# Shaping a minibinder against a bacterial DUF427 protein

A tyrosine set in a loop, between a serine and a proline, is the landmark of this site on a bacterial DUF427 domain-containing protein. Nearby strands contribute a glutamate, a lysine and a tryptophan.

Target sequence: MPEIDPNHPITVESNPRRVTVTLNGFTIASTHLARTLREASYPPVQYIPRDDVQMNLLERTQHHTHCPYKGDASYYTIVAGDVRADNAVWTYEQPKPVAREVAGYLAFYPNKVTIQEE

Starting minibinder, 93 residues: MSELRKAFIKAFESVLKDADSPNFDVAYVISKLEYVLGQYEMFSPEEAEELGVDELIKRLGFLKDDSSISDEEKRKIIKEAVEDIIAALKALQ

The two are predicted to dock like this:
Amino acid sequence: MPEIDPNHPITVESNPRRVTVTLNGFTIASTHLARTLREASYPPVQYIPRDDVQMNLLERTQHHTHCPYKGDASYYTIVAGDVRADNAVWTYEQPKPVAREVAGYLAFYPNKVTIQEE
Amino acid sequence: MSELRKAFIKAFESVLKDADSPNFDVAYVISKLEYVLGQYEMFSPEEAEELGVDELIKRLGFLKDDSSISDEEKRKIIKEAVEDIIAALKALQ
Repeated sequence: MPEIDPNHPITVESNPRRVTVTLNGFTIASTHLARTLREASYPPVQYIPRDDVQMNLLERTQHHTHCPYKGDASYYTIVAGDVRADNAVWTYEQPKPVAREVAGYLAFYPNKVTIQEE
Repeated sequence: MSELRKAFIKAFESVLKDADSPNFDVAYVISKLEYVLGQYEMFSPEEAEELGVDELIKRLGFLKDDSSISDEEKRKIIKEAVEDIIAALKALQ
């Protein structure tokens, strides 16, 4: 299996803008150190360093997915007060080389949380 | 047509191209299609529900584990499913 597909470009770049993730009135994450991953023609995804995420609101789950380009993703559920967003957070802990710059960073499903850039 | 819908048509067309490849690798193509379907559910959940994406993901799971179906028959099943999705996406324009 080729790891690099020239018709499926993946780039990662630093995002100095403030990225904020909220759910049910809770600030789940706030950072100026996100990394924006752009993949093929999909919308860009903000990957947030764990130090800027309220990890106490996250519960590791047994859910996993596989991306043929980036590798295996692990998941967390967000628990914000009485609201649970199941498997709303993913991370590539040991990604393939093209995604190395987001290893261990957390990304959020845009339909399960509110994500803002300022 | 929305830019998001155009992006997914292009992604599904890329799966179709791999299914037509003389180097057809059924496991790789199923893995790629599963990934594209997951991305579609992430960015267009209502549309994905309407098109039966969950049912297709389930069918792909059974398909990859079924050693009684030849690789060529798996190719045909995959191509038909992807062609149907592309047609449905274009019809939503």

Every structure and effect on binding described here comes from computation, with nothing measured in the lab.

At the start, binder helix 1 lies against the target loop S41, Y42 and P43, while helix 2 runs from target P68 past Y42 to W90 and P110. Each candidate is made from, and compared with, the best design so far, called the baseline. Replacements always refer to the binder.

## 1. Q39->H, E41->R and F43->W

On helix 2, Q39 touches target Y42, E41 grazes target N111, and F43 rests against target P43 and P110. The candidate is predicted to bind far more weakly. H39 and W43 keep the same partners, R41 has no lasting contact, and binder A7 and Y28 even gain hydrogen bonds to target S41 and Y69. The contacts don't explain the loss, and no single replacement can be blamed.

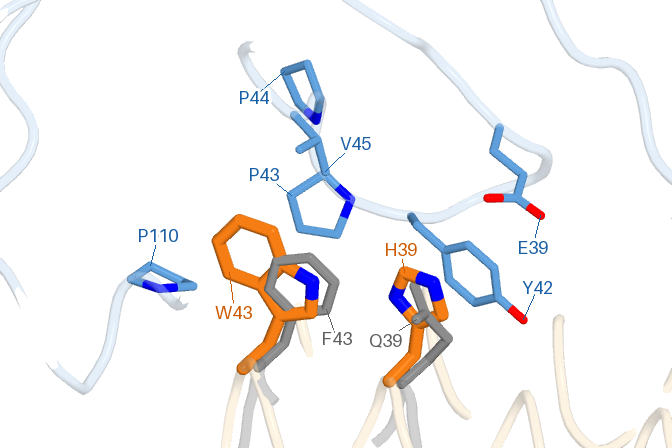
F43->W and Q39->H near target Y42, P43 and P110, with old side chains gray, new ones orange and target residues blue. In every panel, a dashed line is a polar contact in that particular model; the text counts only contacts that most of the models share.

## 2. F43->A

This removes the ring that meets target P43 and P110. Predicted affinity falls sharply. Alanine reaches only P43, and the binder shifts: helix 1 loses several original contacts while helix 2 engages target H66. The ring probably helps hold the binder in position.

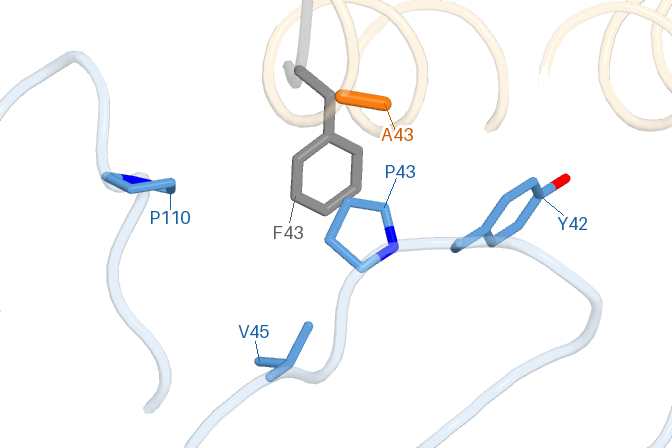
F43->A beside target Y42, P43, V45 and P110.

## 3. L4->Q, Q39->Y and M42->Q

L4 on helix 1 touches target P43, Q39 meets target Y42, and M42 on helix 2 lies against target W90, Y109 and P110. The candidate comes out behind in the prediction. The binder docks differently, with Q4 disengaged, Y39 against both target prolines, and Q42 hydrogen-bonded to the backbone of target I115. Making two hydrophobic contact residues polar may undermine the original arrangement.

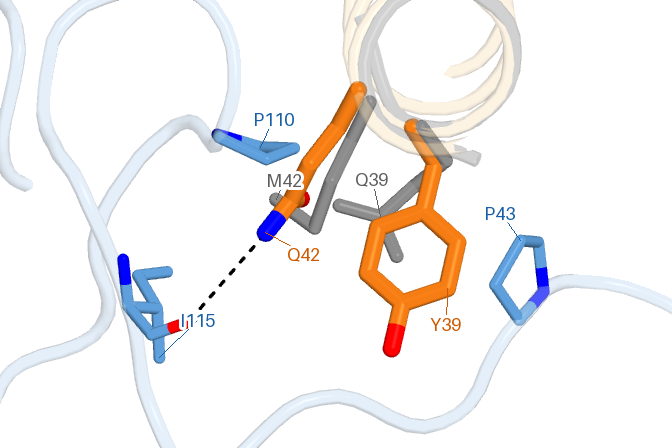
M42->Q and Q39->Y near target P43, P110 and I115, with the old binder laid onto the new pose.

## 4. Y35->F

Y35, on helix 2, hydrogen-bonds to target E39 and K70 and nestles against E39, C67 and P68. Deleting its hydroxyl is expected to reduce affinity greatly. Phenylalanine keeps the packing and adds target Y42, but both hydrogen bonds vanish. That points to the hydroxyl, which can donate to a carboxylate while accepting from a lysine.

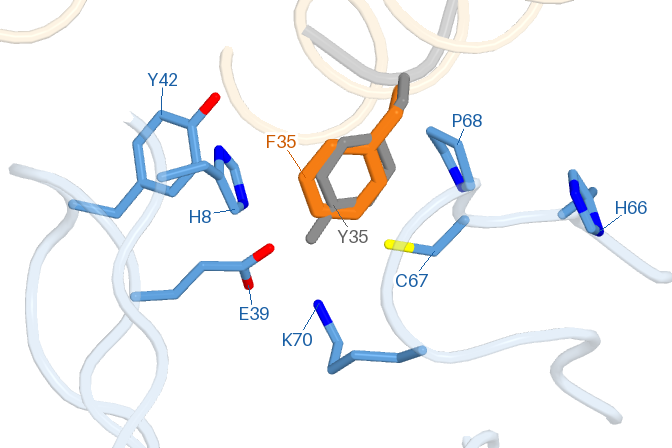
Y35->F among target E39, Y42, C67, P68 and K70.

## 5. F8->I, K17->E and Y35->V

On helix 1, F8 leans on target Y42 and K17 has no regular partner, while Y35 bridges target E39 and K70. The combination is predicted to be strongly deleterious. No reliable binding arrangement emerges, so new contacts can't be assigned. Valine cannot make the tyrosine's hydrogen bonds, a plausible cause, though the other replacements may contribute.

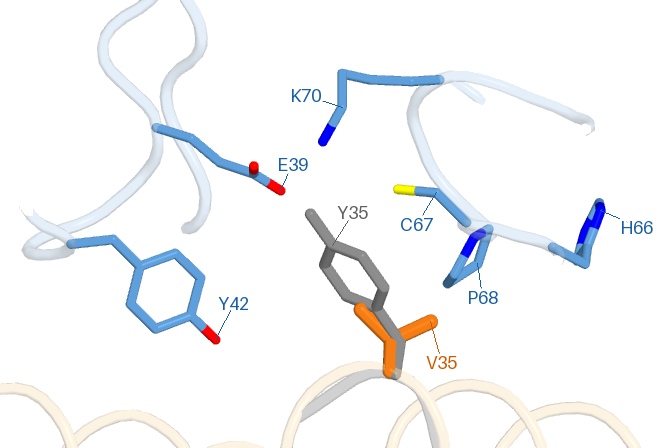
Y35->V laid onto the baseline pose, near target E39, C67, P68 and K70.

## 6. F8->R, K32->E and Q39->H

F8 and Q39 both touch target Y42, and K32 on helix 2 brushes target D5, P68 and Y69. This candidate comes out far behind in the prediction. Its placement on the target is too uncertain to interpret. Trading a hydrophobic ring for a charge beside Y42 could be costly, but that effect is not isolated.

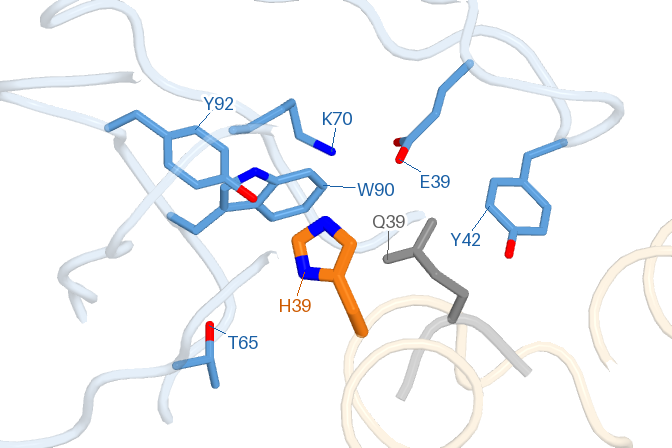
Q39->H laid onto the baseline pose, near target E39, Y42, K70 and W90.

## 7. Y35->W

A larger aromatic replaces the tyrosine bonded to target E39 and K70. Predicted affinity drops steeply. Tryptophan lies along target H66, C67, P68 and Y69 and makes neither hydrogen bond. Together with candidate 4, this suggests that aromatic surface cannot substitute for a well-placed hydroxyl.

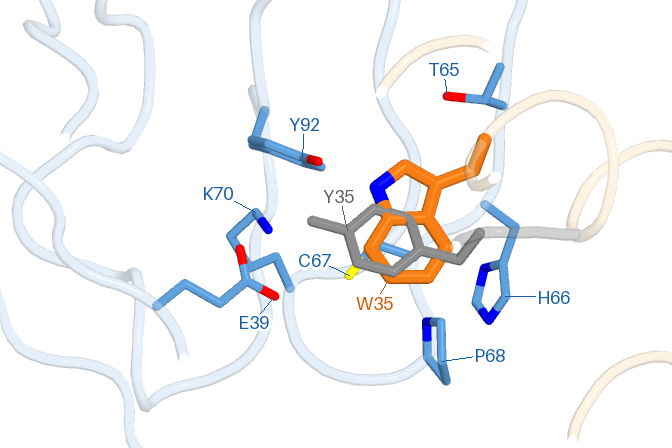
Y35->W beside target E39, H66, C67, P68 and K70.

## 8. M42->L

M42 sits against target W90, Y109 and P110. With leucine there, the design is predicted to bind more tightly. L42 keeps the two aromatics and gives up P110, while neighboring binder F43 gains target Y42 and V45. Leucine is still hydrophobic but shorter and less flexible, which may let this end of the helix settle better. This becomes the baseline.

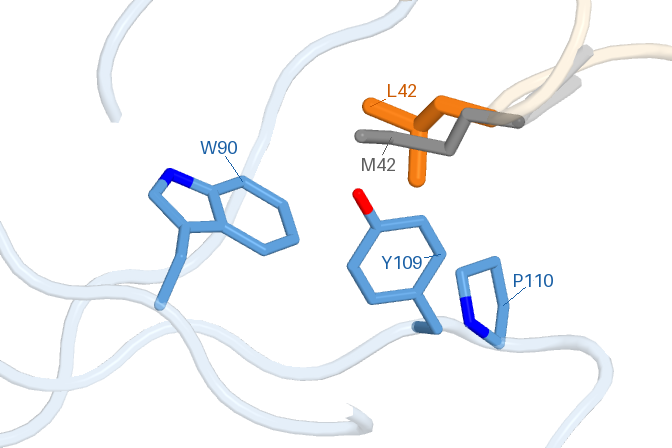
M42->L against target W90, Y109 and P110.

## 9. A7->V, S31->D and E72->D

A7 on helix 1 touches target S41, S31 on helix 2 skims target H66 and P68, and E72 on helix 5 has no consistent contact. Predicted affinity rises. V7 reaches both S41 and Y42 of the target, D31 rests against H66, and D72 stays unengaged, while binder A11 loosens from Y42. Extra hydrophobic bulk at the loop and a carboxylate near histidine are both reasonable explanations, but they can't be separated. All three replacements join L42 in the baseline.

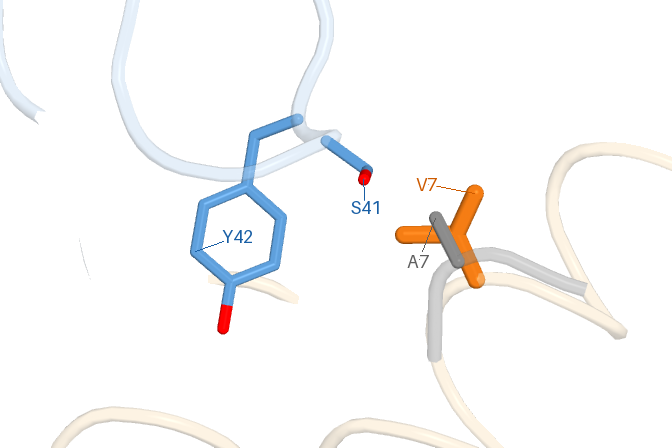
A7->V next to target S41 and Y42.

## 10. L4->P, Q39->N and F43->L

L4 meets target P43, Q39 meets target Y42, and F43 now spans target Y42, P43 and V45. The set is expected to reduce affinity severely. The binder adopts another orientation, with N39 on target P43 and neither P4 nor L43 in sustained contact. Proline may disturb helix 1, and losing the aromatic ring probably adds to the damage.

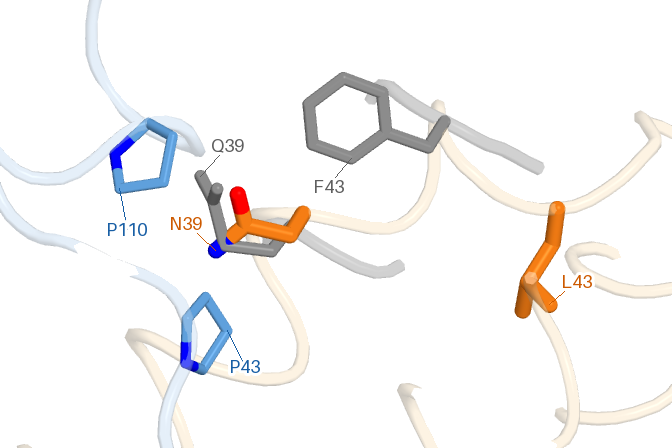
Q39->N and F43->L near target P43 and P110, with the old binder laid onto the new pose.

## 11. F43->I

A branched aliphatic side chain replaces the ring touching target Y42, P43 and V45. The design is predicted to bind much more weakly. Isoleucine retains Y42 and P43 but misses V45. Hydrophobicity alone seems insufficient without phenylalanine's reach and flat shape.

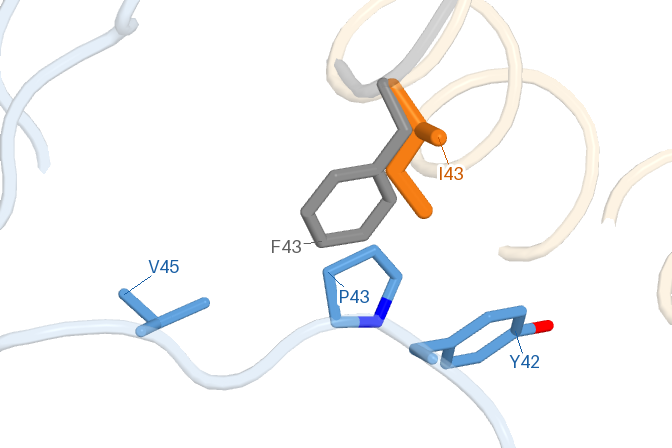
F43->I beside target Y42, P43 and V45.

## 12. Y40->V

Y40 lies on helix 2 but makes no persistent target contact. The replacement is predicted to be about neutral. Valine makes none either, which probably explains the tolerance. The baseline keeps Y40.

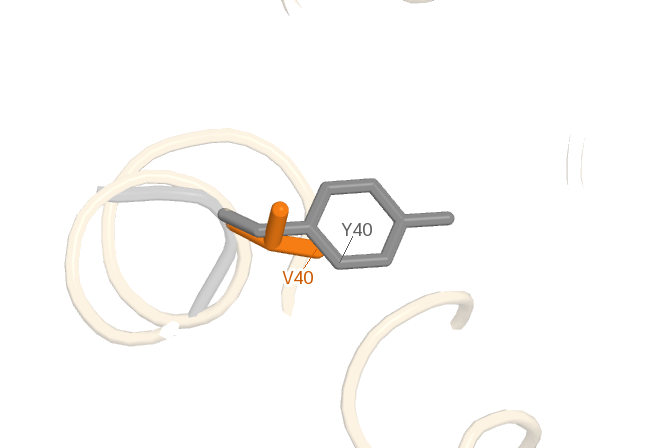
Y40->V, with no target residue close enough to draw.

## 13. Y28->F, K32->F and Y35->Q

Y28 and K32 on helix 2 only graze target P68 and Y69, while Y35 bonds to target E39 and K70. Predicted affinity falls a long way. F28 picks up target I4, D5 and P68, and F32 finds target I4 and Y69. Q35 keeps a bond to E39 but not K70, and binder F43 loses target Y42. The added hydrophobic contacts apparently can't make up for the tyrosine, though the individual effects are unresolved.

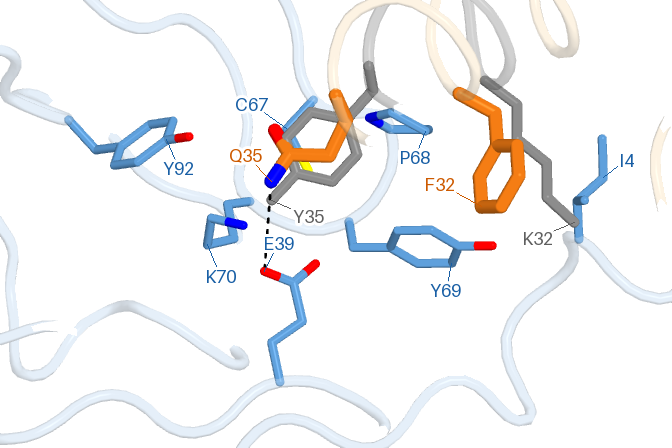
Y35->Q and K32->F among target I4, E39, C67, Y69 and K70.

## 14. D25->L, K32->F and L42->N

D25 sits in a loop without a stable target partner, K32 lightly touches target P68 and Y69, and L42 lies against target W90 and Y109. The candidate comes out far behind in the prediction. No dependable docking is found. A small polar amide probably suits the aromatic patch poorly, in line with candidate 3, but neither candidate changes position 42 alone.

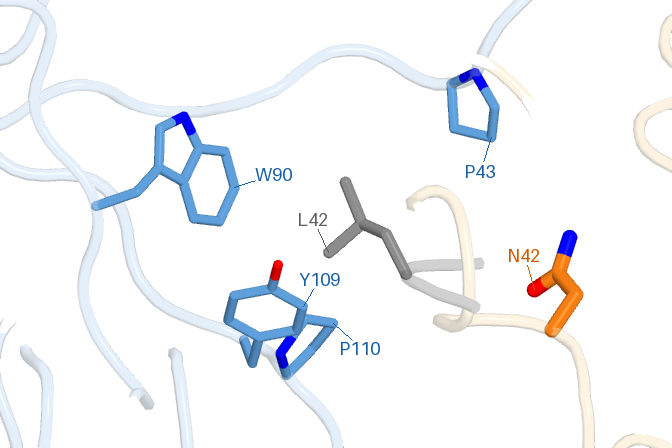
L42->N laid onto the baseline pose, near target P43, W90, Y109 and P110.

## 15. A11->D

A11, on helix 1, is just within reach of target Y42. Aspartate here is predicted to be deleterious. It nevertheless presses against Y42 and hydrogen-bonds to it. Stripping water from the carboxylate may cost more than that bond returns, and aspartate is also a poorer helix former than alanine.

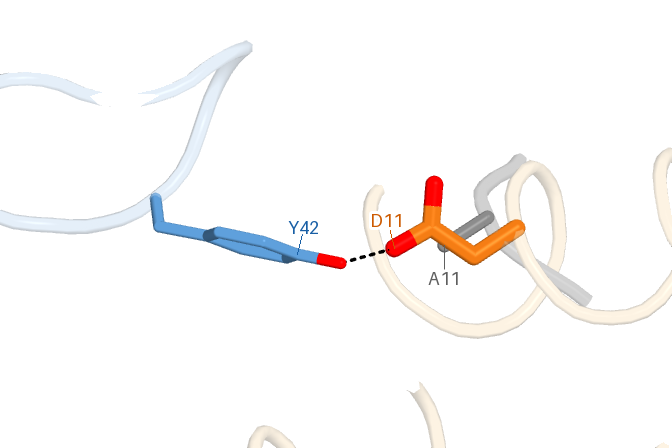
A11->D next to target Y42.

## 16. A11->G, D25->E and F43->Y

A11 brushes target Y42, loop residue D25 has no regular contact, and F43 covers target Y42, P43 and V45. The candidate is predicted to bind far more weakly. G11 and E25 don't engage the target, and Y43 hydrogen-bonds to the backbone of target P43 but loses Y42 and V45. The hydroxyl may pull the ring out of place, and glycine may also loosen helix 1.

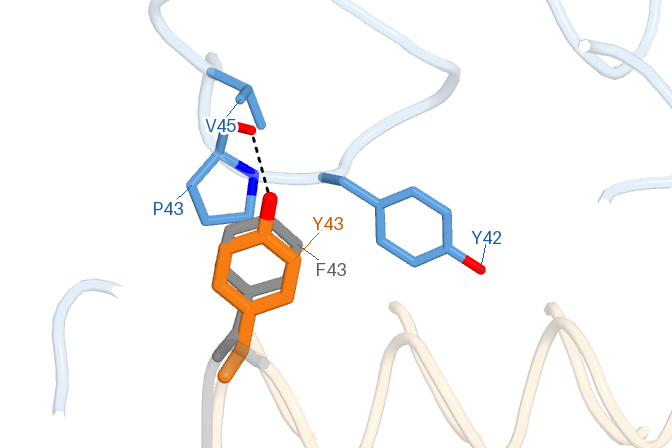
F43->Y beside target Y42, P43 and V45.

## What this target wants from a binder

The best design overall is candidate 9, which carries A7->V, S31->D, M42->L and E72->D. It is predicted to bind more tightly than the start, with a confidently modelled interface.

Final sequence: MSELRKVFIKAFESVLKDADSPNFDVAYVIDKLEYVLGQYELFSPEEAEELGVDELIKRLGFLKDDSSISDDEKRKIIKEAVEDIIAALKALQ

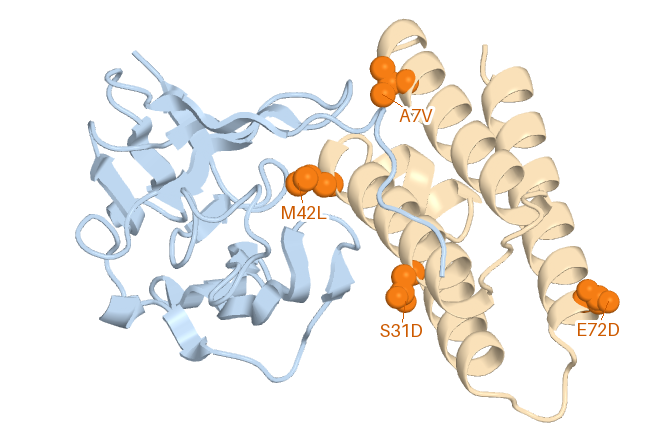
The final complex, with the target pale blue, the binder pale orange and side chains that differ from the start as orange spheres.

The predictions favor two aromatic anchors on binder helix 2: tyrosine at 35, bonding to target E39 and K70, and phenylalanine at 43, covering target Y42, P43 and V45. At binder position 42, leucine is preferred to methionine against target W90 and Y109.

Around these anchors, the favored design has hydrophobic L4, V7 and F8 along the target's S41 to P43 loop, Q39 against target Y42, and D31 by target H66. The evidence is softer here, because these positions change only in combinations.

The predictions argue against replacing either anchor, even with another aromatic, against aspartate at binder position 11, and, less certainly, against polar amides at 42. Several losing candidates gain hydrogen bonds, so a new bond is worth weighing against the packing it displaces and the polar groups it buries.